# Side-chain substitutions in a minibinder for PtsH

The target is PtsH from Desulfobacteraceae.

Target sequence: MKDAETGLKTLLNTRKTVLIENELGLHARPAAMIARIVRNAEDAVWLVYKNHRADASSVIDILTLNAEKGCRMTVEIESEKDVSVLDELVEFFESGFGENADG

Starting binder sequence: SEEEVEATKRRLREMVEEFLRRYPLSPEERSILENAVEEFLGGVEEDPERAQEYVEILGDILDELARRQ

A model of the two together, with the target as the first chain:
């Protein structure tokens, strides 16, 4: 019970589902900004979409996801030490990558 | 200004041309770079205030491509 409950809490604290809401999707500008945010992380950060797991520190990896408006993906950090990076990434997705005026 | 926009677009193209003279890219890598450059050329037209941001981001992409060679 406690081990299973601790594992669930860790998963809830280290993984967040995000939605791509901007018209242009996960194109080169937001991909580069994600990689810059991730530079502050102590451990690896991942974007998981369908059967692909992209290294969020790599603009090239992020772009190969081909994620468009309406895609849902998971942002994963490897340890709770990076929760502030996770939160910043979630906020960036929720802002439509700073392109909110267009949706 | 229109003159500054065109100067930035010229710089973006020059950065890519210089890079390609030094680094052969796979077809996939080339497509990624060409798409990003096209995006940034349009972005400078639509949002000139981000011109320096596009130059810096292209630099980041080129640095990553160089490291992967």

All structures here are modelled, and every binding outcome is a prediction drawn from them rather than a measurement.

## 1. E39Q

Binder E39, in helix 2, hydrogen-bonds to target H27 and the backbone of A28 and R29, and rests against H27 and A28. Could E39Q give the binder a tighter hold?

No, the predicted hold is looser. Glutamine keeps the hydrogen bonds to H27 and A28 but loses the R29 bond and the A28 packing. A charged carboxylate probably suits these backbone NH groups better.

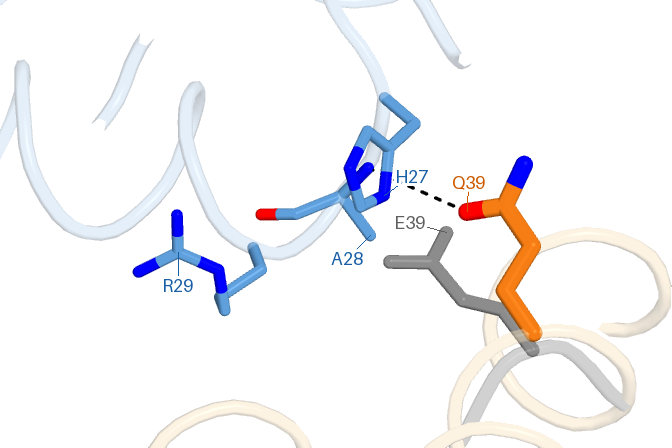
E39Q beside target H27, A28 and R29, with the old side chain gray, the new one orange and target residues blue. Each close-up shows one of several predicted models, with close polar atoms joined by dashes; the discussion ignores those that don't recur across predictions.

## 2. E64A

Binder E64, in helix 3, lies against target S58 and I60 and hydrogen-bonds to S58 and the backbone of V59 and I60. How does E64A affect complex formation?

Complex formation is predicted to be strongly disfavoured. Alanine only grazes I60, and its methyl group cannot accept the hydrogen bonds that apparently anchor this helix.

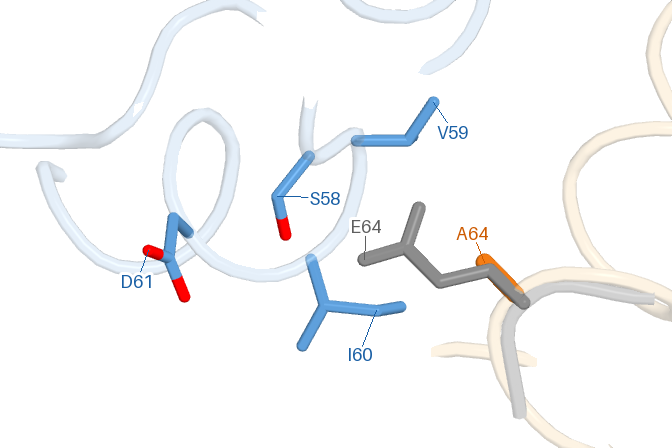
E64A beside target S58, V59 and I60.

## 3. E53R+E64D+L65V

In binder helix 3, E53 forms a salt bridge with target R29, E64 grips S58 to I60, and L65 touches I60. Does E53R+E64D+L65V weaken or strengthen binding?

It greatly weakens predicted binding, leaving no reliable pose. Arginine could repel R29, and the shorter aspartate and valine may not reach their partners, but these effects cannot be separated.

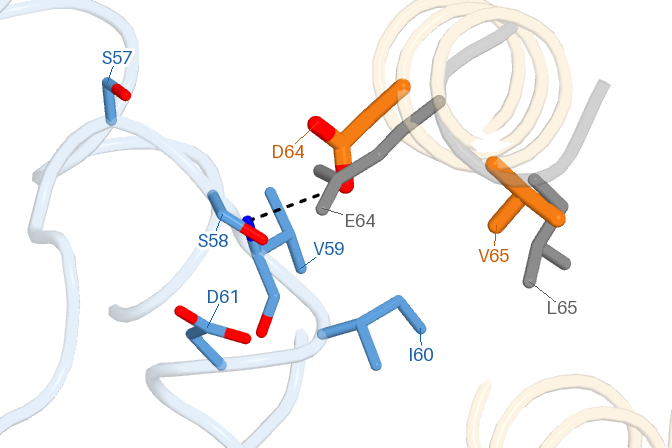
E64D+L65V beside target S58, V59 and I60.

## 4. G42S

Binder G42, in helix 2, has no stable target contact. How does G42S compare with the baseline?

It probably matches the baseline, still the starting design. Serine makes no lasting contact either, which likely explains the tie.

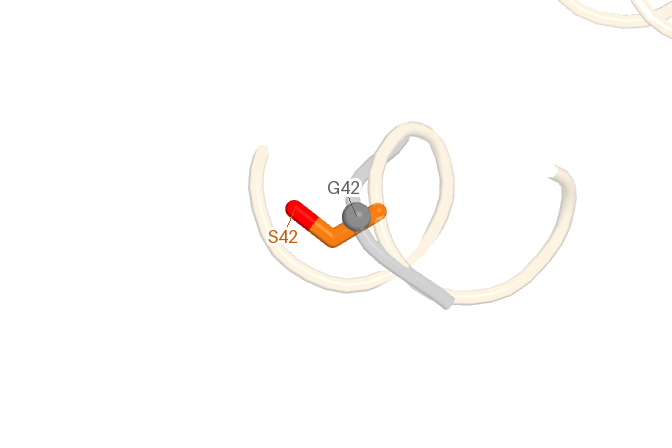
G42S, with no target residue near enough to draw.

## 5. E39L

Binder E39 hydrogen-bonds to target H27 and the adjoining backbone. Would E39L be a gain or a loss for binding?

A predicted loss. Leucine leans on H27 but forms no hydrogen bonds. Together with E39Q, this suggests that similar bulk cannot replace the carboxylate.

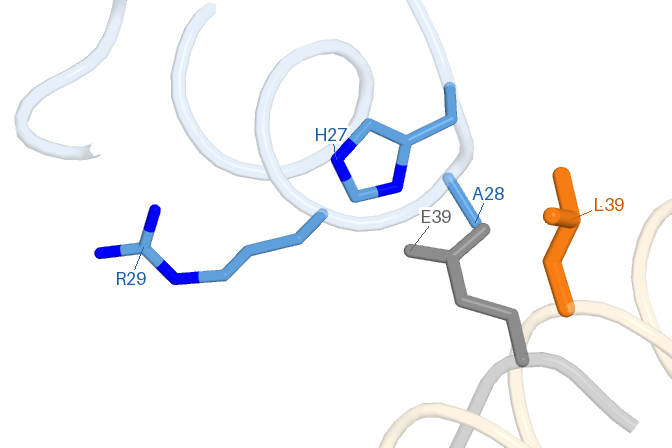
E39L beside target H27, A28 and R29.

## 6. I57E

Binder I57, in helix 3, sits against target R29 and A32. Would I57E hurt how the binder sticks?

No, the model indicates no real effect, and I57 stays. Glutamate keeps the packing and adds a salt bridge to R29, which binder F40 and Y54 now also touch. The cost of partly burying a charge may cancel these gains.

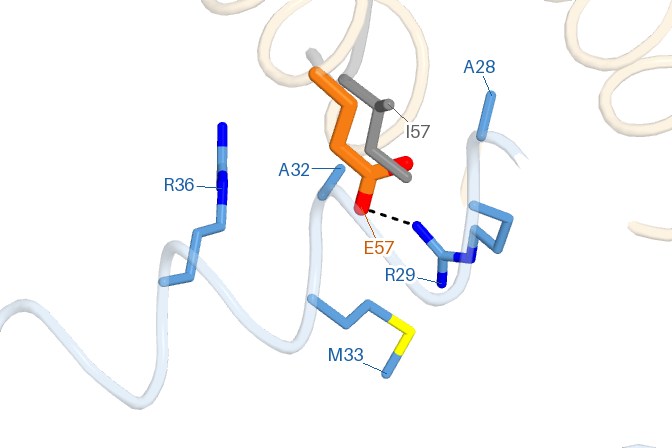
I57E beside target R29 and A32.

## 7. I57L

Could I57L, at the same binder position against target R29 and A32, tighten the hold?

Yes, a tighter hold is predicted, and this variant becomes the baseline. Leucine keeps those contacts and also reaches target M33 and R36. Branching farther from the backbone probably lets it cover more nonpolar surface. Binder F40 and Y54 again meet R29, though that brought no net gain with I57E.

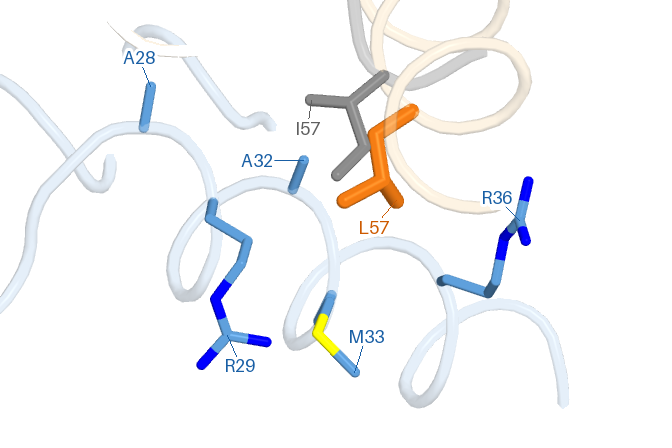
I57L beside target R29, A32, M33 and R36.

## 8. S31R

Binder S31, in helix 2, makes no lasting target contact. What does S31R do to complex formation?

It is predicted to leave complex formation unaffected, so S31 stays. Even the long arginine finds no steady partner.

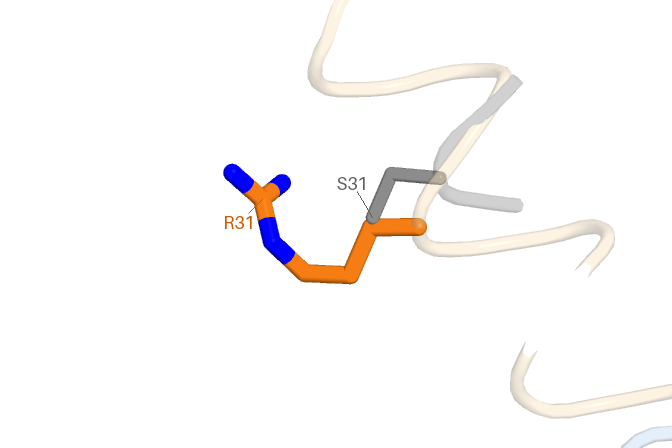
S31R, with no target residue near enough to draw.

## 9. E18A+D47K+E56D

Binder E18 in helix 1 and D47 in a loop lack stable target contacts, while E56 in helix 3 forms a salt bridge with target R36. Does E18A+D47K+E56D weaken or strengthen binding?

It strengthens predicted binding, and all three substitutions join the baseline. A18 has no steady contact, K47 just brushes target D102, and D56 loses the bridge, only skimming R36. These contacts do not explain the gain, and no single substitution can be credited.

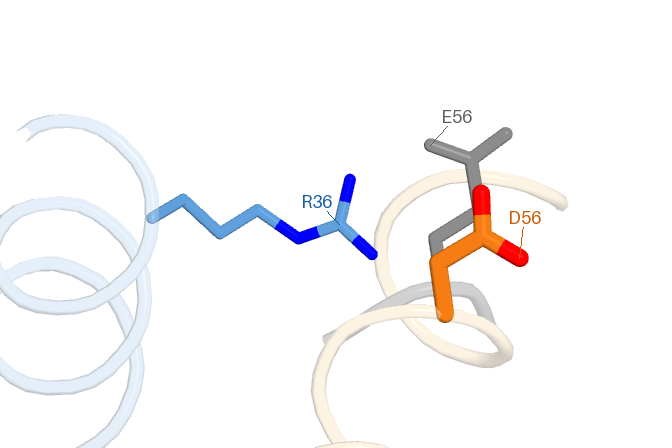
E56D beside target R36.

## 10. K47H

Binder K47 makes glancing contact with target D102. How does K47H fare against the baseline?

It probably performs about the same, and K47 stays. Histidine touches D102 just as lightly, suggesting that a full positive charge matters little here.

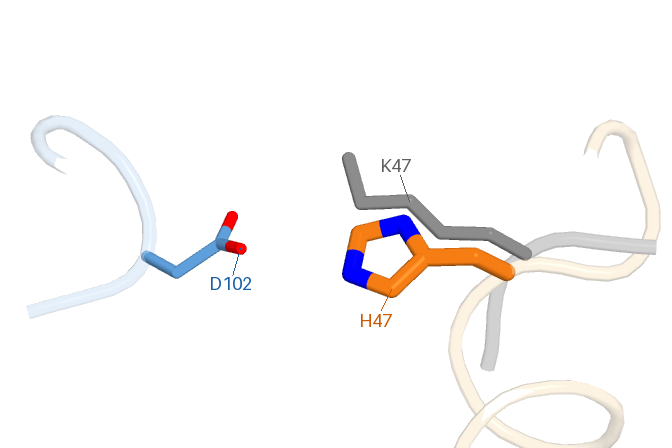
K47H beside target D102.

## 11. I61D+E64F+R68T

In binder helix 3, I61 touches target V59 and E64 grips S58 to I60. Binder R68 hydrogen-bonds to target S58, lies on I60 and forms a salt bridge with D61. Would I61D+E64F+R68T be a gain or a loss?

A large predicted loss, with no dependable pose. Aspartate puts charge at a hydrophobic contact, phenylalanine cannot replace glutamate's hydrogen bonds, and threonine cannot form a salt bridge. Any of these could contribute.

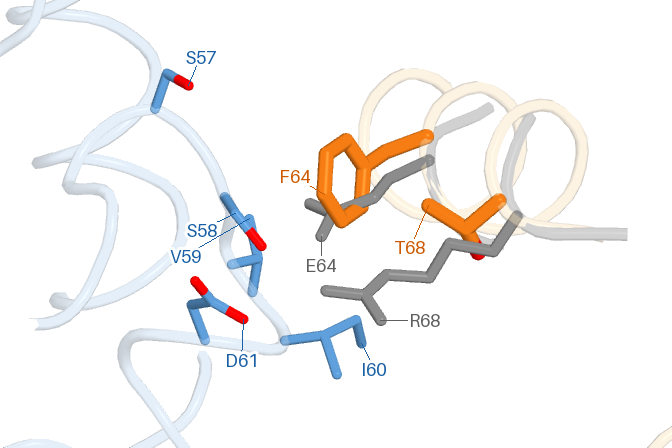
E64F+R68T laid onto the baseline's pose, beside target S58, V59, I60 and D61.

## 12. R68Y

Binder R68 engages target S58, I60 and D61. Would R68Y hurt how the binder sticks?

Yes, it is predicted to hurt. Tyrosine only brushes S58 and I60, losing the hydrogen bond and salt bridge. Arginine likely fits because its stem can cover I60 while its charged tip reaches D61.

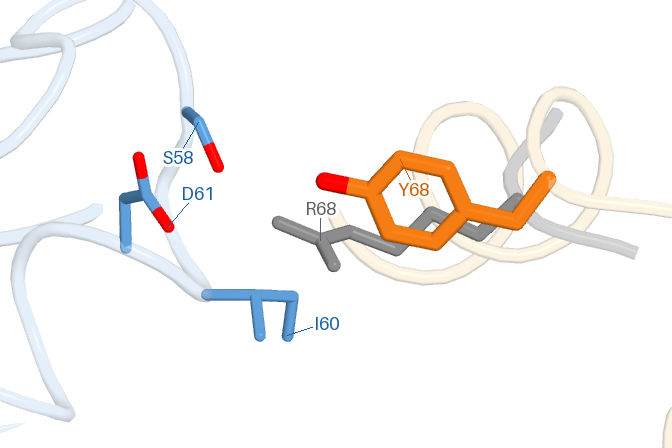
R68Y beside target S58, I60 and D61.

## 13. E39P+D56T+E64A

Binder E39 and E64 both hydrogen-bond to target backbone, while binder D56 skims target R36. Could E39P+D56T+E64A tighten the hold?

No, the predicted hold is far looser, and the model settles on no trustworthy pose. E64A alone was already very damaging. Proline removes the other anchoring carboxylate and may distort helix 2, while the effect of D56T is unknown.

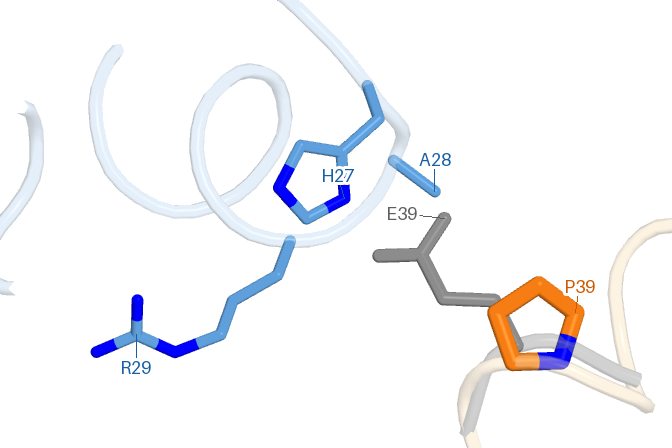
E39P laid onto the baseline's pose, beside target H27, A28 and R29.

## 14. E39S+D60Y+I61V

Binder E39 bonds to target H27 through R29, binder D60 in helix 3 forms salt bridges with target R36 and R39, and binder I61 touches target V59. How does E39S+D60Y+I61V affect complex formation?

Complex formation is predicted to be heavily disfavoured, with no convincing pose. Serine is probably too short, tyrosine lacks the charge to pair with the arginines, and valine offers less surface. Their separate contributions are unresolved.

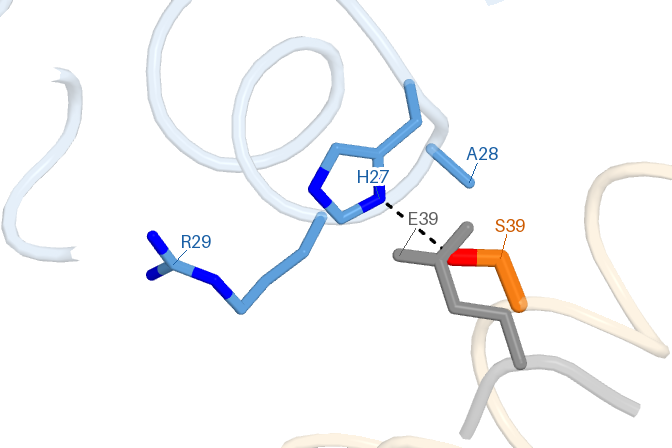
E39S beside target H27, A28 and R29.

## 15. R50D+Y54Q+L57M

Binder R50, in a loop, sits near the like-charged target R29. In binder helix 3, Y54 rests on R29 and L57 spans target R29, A32, M33 and R36. Does R50D+Y54Q+L57M weaken or strengthen binding?

Predicted binding weakens sharply. D50 and Q54 make no stable contact, and M57 touches only R29 and A32. Binder D56 gains a backbone hydrogen bond to target R36, but binder E53 loses its bridge to R29, and E64 its packing on V59. These combined losses probably outweigh any relief of charge repulsion.

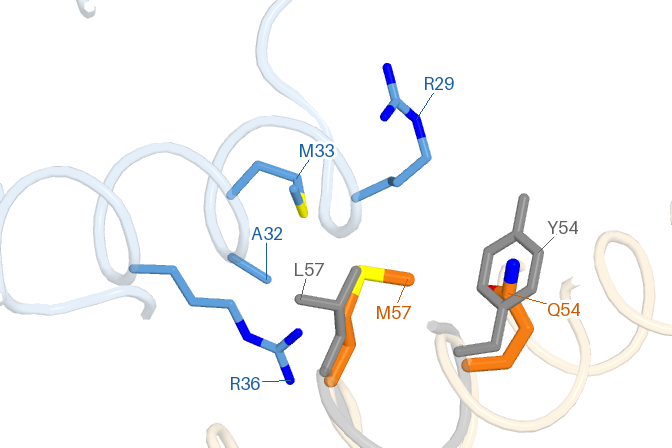
Y54Q+L57M beside target R29, A32, M33 and R36.

## 16. A18E+K47H+L57N

Binder A18 has no steady contact, K47 brushes target D102, and L57 covers the target patch around A32. How does A18E+K47H+L57N compare with the baseline?

It probably underperforms. E18 and H47 make no lasting contact. N57 touches A32 and hydrogen-bonds to R36 but leaves R29 and M33, while binder E64 stops packing on target V59. Since K47H alone was neutral, lost nonpolar coverage at position 57 is a plausible cause, though A18E may contribute.

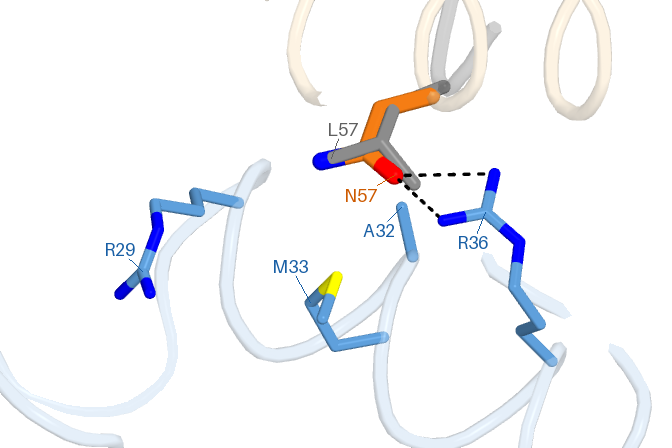
L57N beside target R29, A32, M33 and R36.

## 17. R22E

Binder R22, in helix 1, has no stable target contact. Would R22E be a gain or a loss?

Neither is predicted, and R22 stays. Glutamate also finds no partner, so the charge reversal likely lies too far from the target to matter.

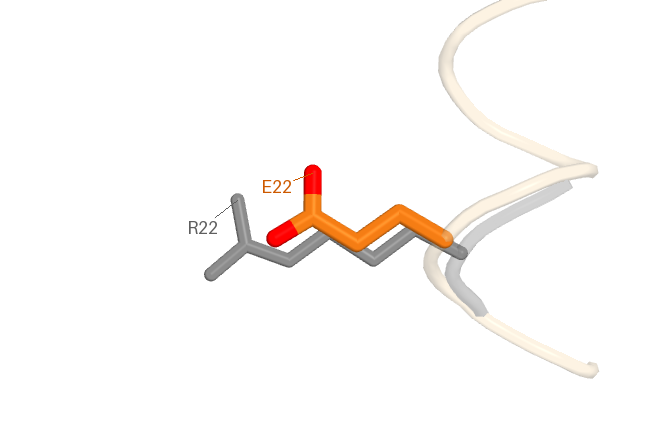
R22E, with no target residue near enough to draw.

## The final design and what PtsH favours

The best design carries E18A+D47K+E56D+I57L. It is predicted to bind far better than the start, with a confidently modelled interface.

Final binder sequence: SEEEVEATKRRLREMVEAFLRRYPLSPEERSILENAVEEFLGGVEEKPERAQEYVDLLGDILDELARRQ

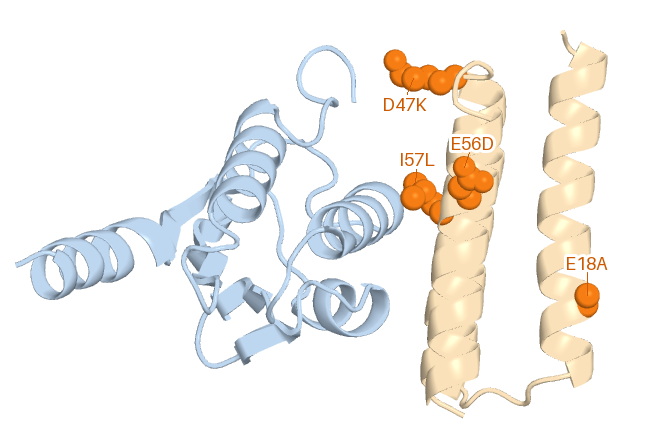
The final complex, with the target pale blue, the binder pale orange and the side chains that differ from the start as orange spheres.

The predictions favour two binder glutamates that hydrogen-bond to target backbone: E39 at H27 to R29, and E64 at S58 to I60. Between them, leucine is the best residue tried at binder position 57, covering target A32, M33 and the neighbouring arginines. Binder position 68 prefers arginine to tyrosine for reaching across target I60 to D61.

Other contacts appear supportive but are not tested singly. Binder E53 pairs with target R29, and binder D60 with target R36 and R39. Binder F40 and Y54 lie against target R29, while binder I32, I61 and L65 cover target V59 and I60.

The predictions argue against neutralising either anchoring glutamate, removing the charge at position 68, or giving up nonpolar coverage at position 57. An added salt bridge is no guarantee of improvement, and the substitutions tried at binder positions 22, 31 and 42, which lack steady target contacts, offer no predicted gain.